The surface at issue on the target, a RelE/ParE family toxin of a type II toxin-antitoxin system from a Candidatus Woesearchaeota archaeon, comprised a strand near the amino terminus, neighbouring helices rich in charged residues, and a patch of nonpolar side chains from later in the chain. A 66-residue minibinder was modified in successive rounds, each applying substitutions chosen by a script to the best design so far, the incumbent. All structures and binding outcomes described here were computational predictions, and none was measured experimentally.

Target sequence: MYAVFRTEKFDKELIKQFSKEEQRRVENFEKKQLAENPHVGDPLGHMFFREKKVGGKRVYFLIYDDVRAVLMVAVSDKKAQQETIDEIKGRLEDYHEIVKESIKQHGEYGHP

Starting binder sequence: MSESEEIRERIRALKARIRELRKRIGANPDGIFPYDPDGEDSAAFELRQAHAEVERLERKLAELER

The first round made I25V in the binder's first helix. The starting design had no reliable placement on the target, so I25 had no assignable partners. The variant was predicted to be less able to bind and was set aside. It could not be placed reliably either, leaving no contacts to explain the difference.

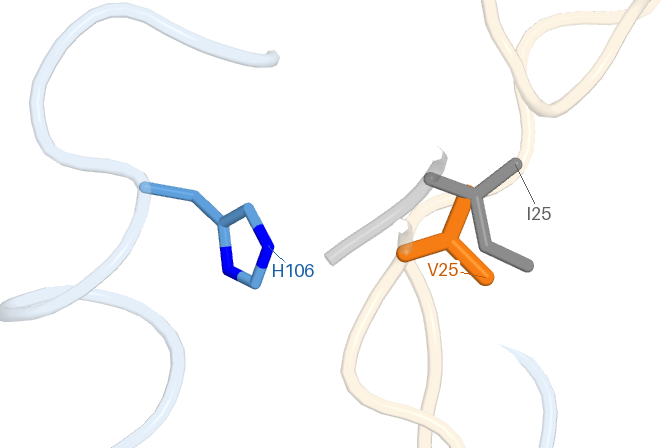
I25V with target H106, the old side chain in gray, the new one in orange and the target residue in blue. The close-ups each come from a single predicted structure, whose polar contacts are dashed; the discussion ignores those that don't recur across predictions.

The second round applied A27M+N28T+P34R to the starting design, altering two loop positions and one in the binder's strand, none with defined contacts. When these were modelled, the complex was stabilized, and the variant became the incumbent. Binder M27 now lay against target E8, T28 against target S102, and R34 against target A3 and F5. Proline lacks an amide hydrogen and constrains the backbone, so its removal may have eased strand pairing, although no substitution could be credited individually.

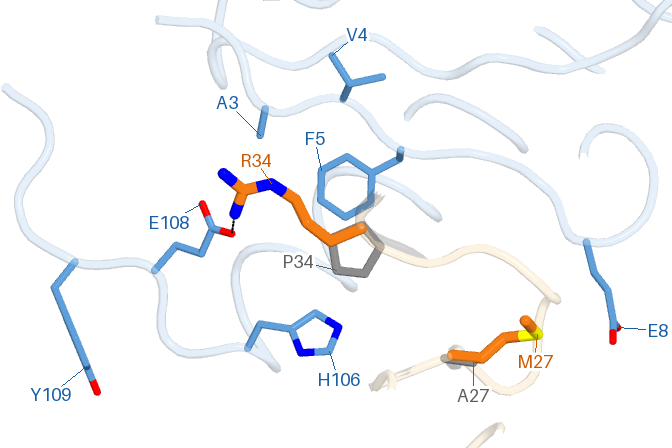
P34R and A27M with target residues including A3, V4, F5 and E8.

Round three introduced F33E. Binder F33 had formed a backbone hydrogen bond with target R6 and rested against target R6 and D11. The predicted result was a severe impairment, and F33 was retained. The variant had no dependable binding position, plausibly because an aromatic surface had been replaced by a negative charge beside the acidic target D11.

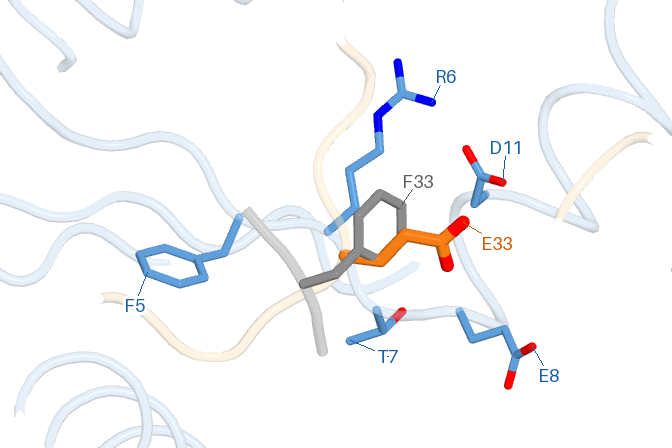
F33E, laid onto the earlier design's pose, with target F5, R6, T7, E8 and D11.

Round four made A44G in the binder's second helix, where the alanine had no persistent contact with the target. Predicted affinity was about the same as that of the incumbent, which stayed in place. Glycine made no lasting contact either, suggesting that this methyl group mattered little to the interface.

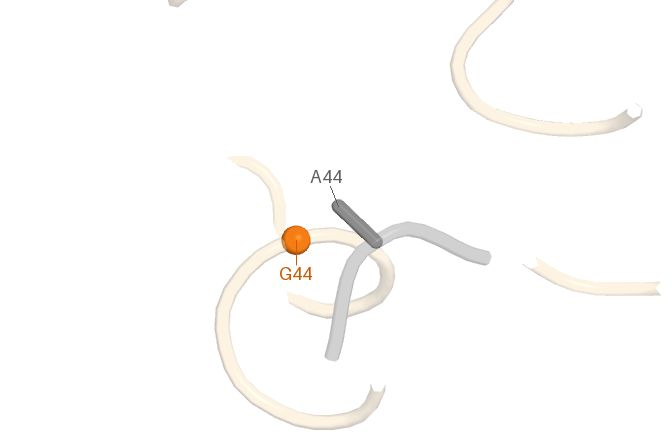
A44G, with no target residue near enough to be drawn.

In round five, I32V+F33I+D38Q altered the binder's strand and the following loop. I32 had touched target T7, L71, I98, V99 and S102, F33 had engaged target R6 and D11, and D38 had lain against target K31. Computed binding trailed the incumbent's by a wide margin, and the variant was dropped. No trustworthy arrangement of the complex emerged. Shrinking two adjacent strand residues may have removed important packing, but their effects could not be separated from that of D38Q.

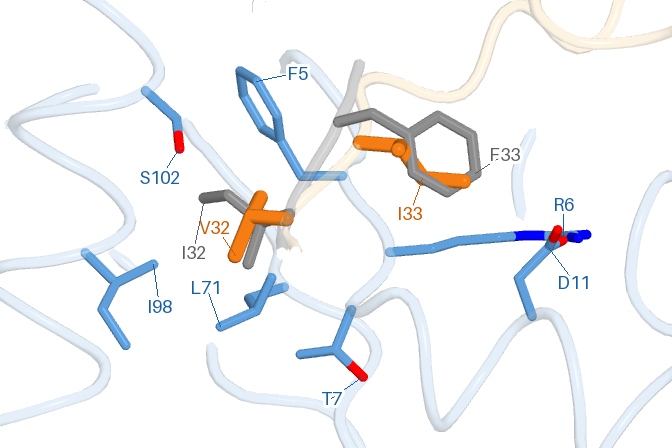
I32V and F33I with target residues including R6, T7, D11, L71 and I98.

Round six tested G31A, just before the binder's strand, where the glycine backbone had been hydrogen bonded to that of target E8. In the prediction it seemed to hurt binding greatly, and glycine was kept. The variant could no longer be positioned with confidence. The loop probably needed either the close approach or the unusual backbone angles that glycine permits.

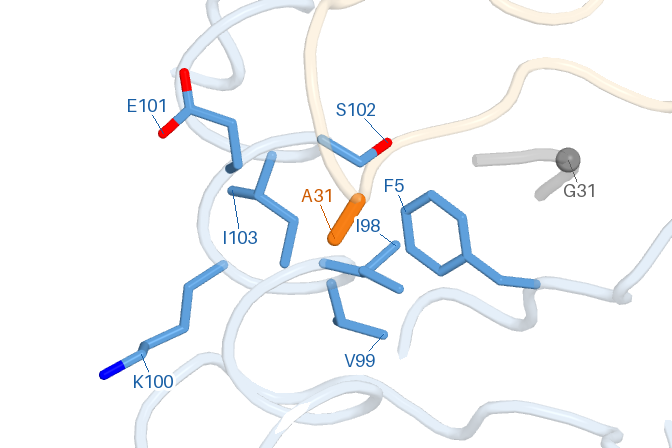
G31A, laid onto the earlier design's pose, with target F5 and I98 through I103.

Round seven placed H51D in the binder's second helix, whose histidine had hydrogen bonded to target E8 and leaned on target K12. The variant was expected to be about as able to bind as the incumbent and was not adopted. The aspartate formed a salt bridge with target K12 but sat near the like charge of target E8, so attraction and repulsion may have cancelled.

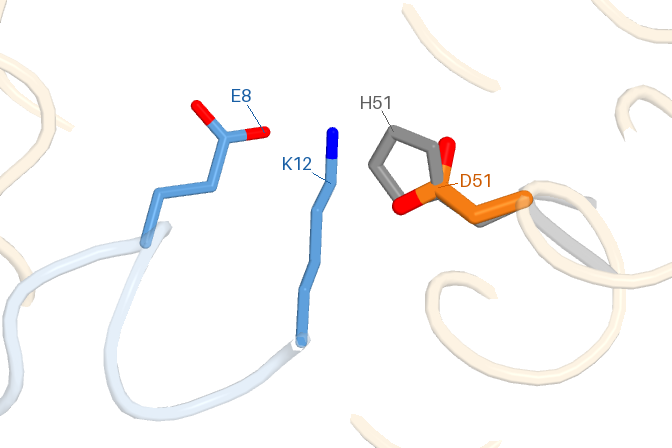
H51D with target E8 and K12.

Round eight made F33Y, at the binder phenylalanine lying against target R6 and D11. The modelled complex was stabilized, and the variant became the incumbent. Tyrosine preserved both the packing and the backbone bond while adding a hydrogen bond to target D11. Elsewhere, binder T28 reached target I98 and binder I32 reached target Y95, while binder R34 left target A3. Unlike glutamate, tyrosine kept the ring and offered the nearby carboxylate a donor, which likely explained their opposite effects.

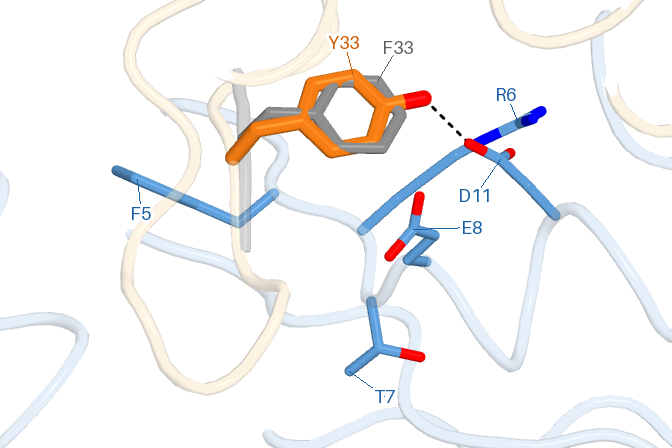
F33Y with target F5, R6, T7, E8 and D11.

Round nine introduced I32A, where the binder's isoleucine had nestled among target F5, T7, L71, Y95 and I98. A large impairment was the computed outcome, and I32 stayed. Alanine only grazed target R6, T7, I98 and S102, and other contacts shifted, with binder Y35 losing its packing against target V4. A methyl group was apparently too small to anchor the strand in this largely hydrophobic patch.

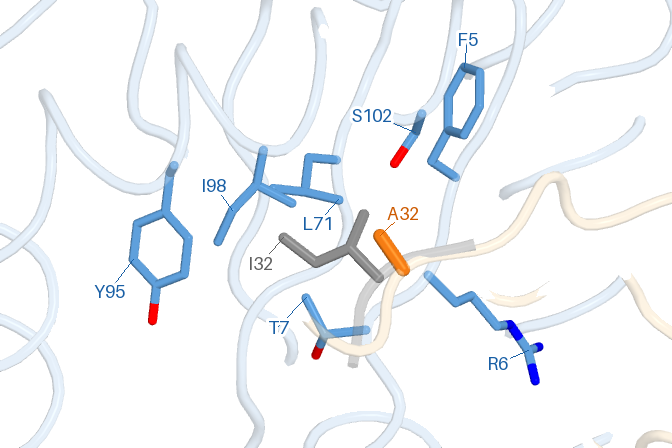
I32A with target residues including F5, T7, L71, Y95 and I98.

In round ten, R48E reversed a charge on the binder's second helix. The arginine had touched target D11 and I15 while lying near the similarly charged target R6. Predicted affinity was lower than the incumbent's, so arginine remained. Glutamate still reached target I15 but brought its negative charge close to target D11, which was seemingly more costly than the original proximity of two arginines.

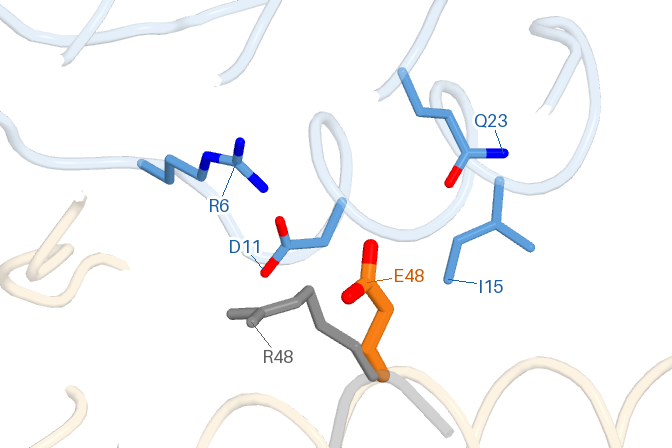
R48E with target R6, D11, I15 and Q23.

Round eleven made E55Y further along that helix, where the glutamate had rested against target K16. Modelled binding surpassed that of the incumbent, and the substitution was carried forward. Tyrosine contacted the same lysine, while binder P37 lost touch with target E30. The ring may have covered the lysine's aliphatic stem more fully, though the contacts alone did not establish a cause.

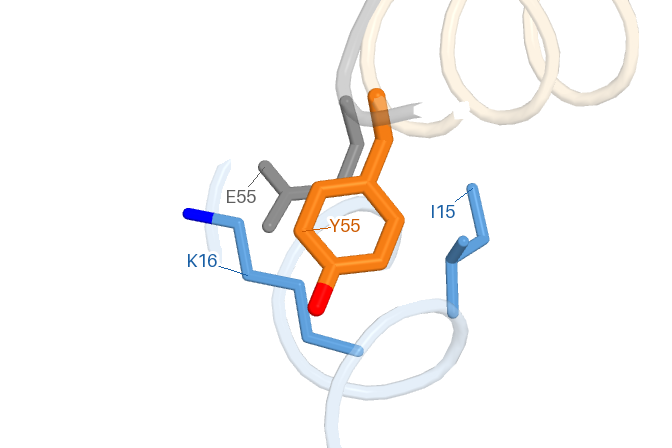
E55Y with target I15 and K16.

Round twelve combined H51N+Y55F+E63R in the binder's second helix. H51 had hydrogen bonded to target E8 and touched target E8 and K12, Y55 had met target K16, and E63 had no regular partner. The combination seemed to hurt predicted binding badly and was discarded. Binder N51 kept the hydrogen bond and the lysine contact but lost the packing against target E8; F55 still met target K16, and R63 remained unengaged. Binder R22 also came near the like charge of target K12. These modest changes did not clearly account for so large a decline.

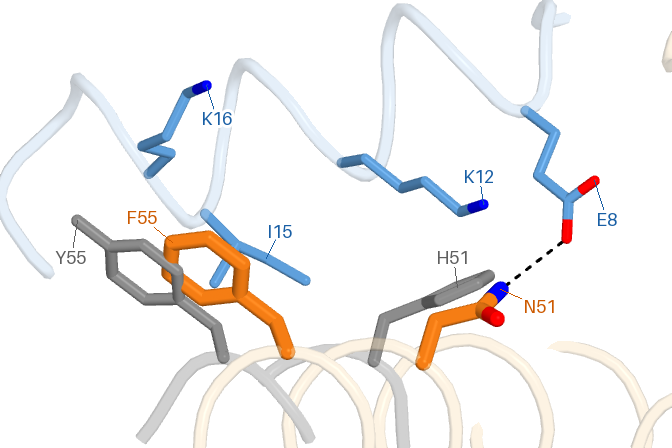
H51N and Y55F with target E8, K12, I15 and K16.

Round thirteen applied I18V+G31N+Y55R. In the binder, I18 of the first helix had just brushed target E8, G31 had bonded to that residue's backbone, and Y55 had lain along target K16. The variant was predicted to be far less able to bind, and the incumbent stood. No credible docking was obtained. Loss of the glycine was a reasonable suspect given G31A, although an arginine facing target K16 could also have contributed.

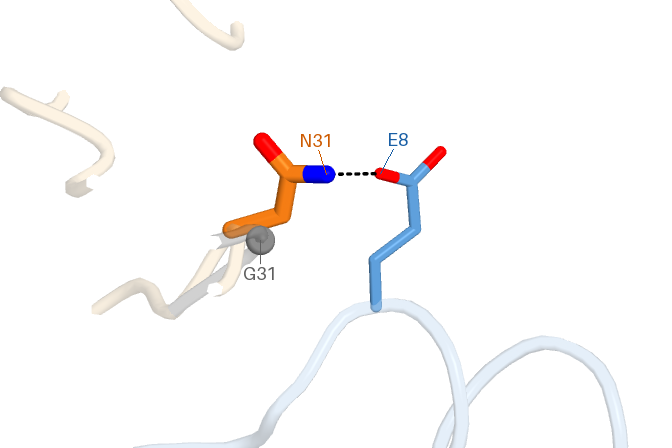
G31N with target E8.

Round fourteen made G31S+L47Q, replacing the binder glycine bonded to target E8 and a second-helix leucine that only skimmed the same residue. On modelling, the complex was strongly destabilized, and neither substitution was kept. The binder's position was again uncertain. This result supported a requirement for glycine, though only G31A had tested that position alone.

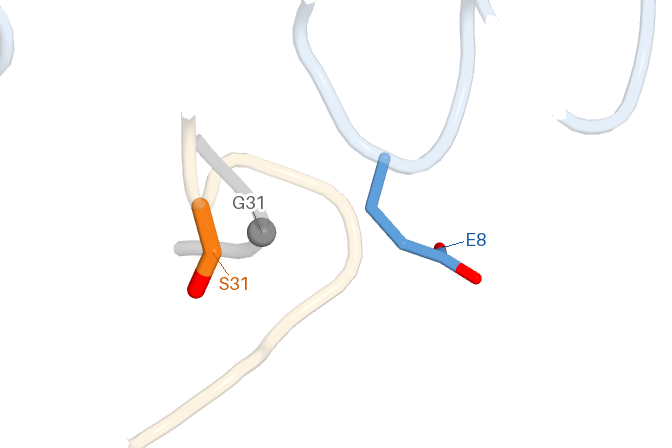
G31S with target E8.

In round fifteen, P37L+A43P removed a binder loop proline that had touched target K31 and introduced one at a second-helix position without lasting contacts. The prediction indicated an improvement, and the variant became the incumbent. Neither new residue engaged the target consistently. Instead, binder D36 gained a backbone hydrogen bond with target V4 and a contact with target A3, while binder Y35 reached target K31 and binder D38 lost its salt bridge to that lysine. The two substitutions may together have reshaped the loop and extended the backbone pairing.

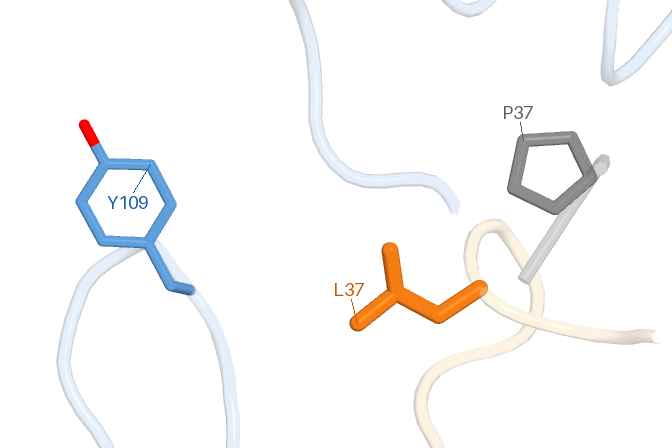
P37L, with the old binder laid onto the new pose and target Y109 drawn.

Round sixteen tested R22M+Y35L+A52T. Binder R22 had formed a salt bridge with target E8, Y35 had paired with the backbone of target V4 and touched target V4, R6, E30 and K31, and A52 had met target I15. Computed affinity was much lower than the incumbent's, and the variant was rejected. Most packing survived, but binder M22 could not form the salt bridge, L35 no longer reached target K31, and binder D36 lost its hydrogen bonds to target V4. These losses presumably outweighed new contacts, including a salt bridge from binder R48 to target E27, although no single substitution could be blamed.

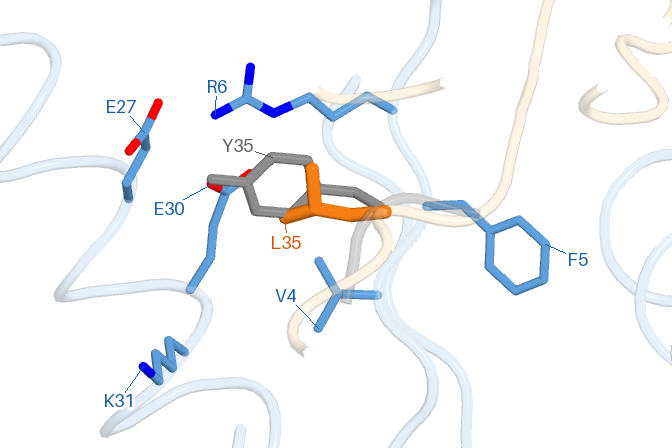
Y35L with target V4, F5, R6, E27, E30 and K31.

Round seventeen made K15E+R59Q, one in each binder helix, at positions lacking sustained contact with the target. Predicted binding resembled that of the incumbent, which was retained. The new side chains also stayed out of the interface, which probably explained why the change in charge mattered little.

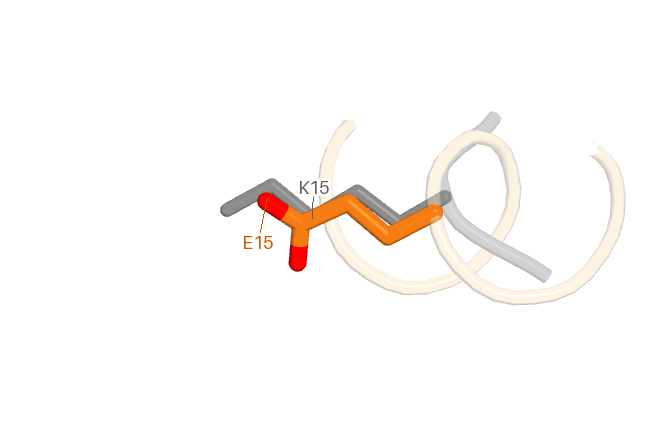
K15E, with no target residue near enough to be drawn.

The best design was therefore the incumbent from round fifteen, carrying A27M+N28T+F33Y+P34R+P37L+A43P+E55Y. It was predicted to bind far better than the starting design, with a confidently modelled interface.

Final binder sequence: MSESEEIRERIRALKARIRELRKRIGMTPDGIYRYDLDGEDSPAFELRQAHAEVYRLERKLAELER

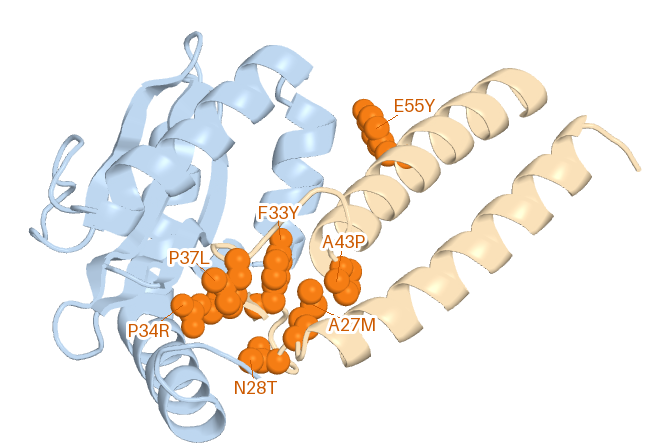
The whole final complex, with the target in pale blue, the binder in pale orange and side chains differing from the start as orange spheres.

Overall, the predictions favored a binder whose backbone paired with target V4, R6 and E8, here through binder positions 31, 33, 35 and 36. Along this segment they favored glycine at 31, a bulky hydrophobic residue at 32 against target F5, L71, Y95 and I98, and at 33 an aromatic ring able to donate a hydrogen bond to target D11. On the binder's second helix, arginine was preferred to glutamate at 48, and tyrosine to glutamate at 55, where the ring finally covered target I15 and K16. Binder position 51 accepted either histidine or aspartate.

Support for binder R22, M27, T28, R34, Y35, L37 and P43 came only from combined substitutions and was correspondingly less certain. The predictions disfavored adding a side chain at binder position 31, truncating the anchor at 32, and placing an acidic residue at 33 or 48, beside target D11.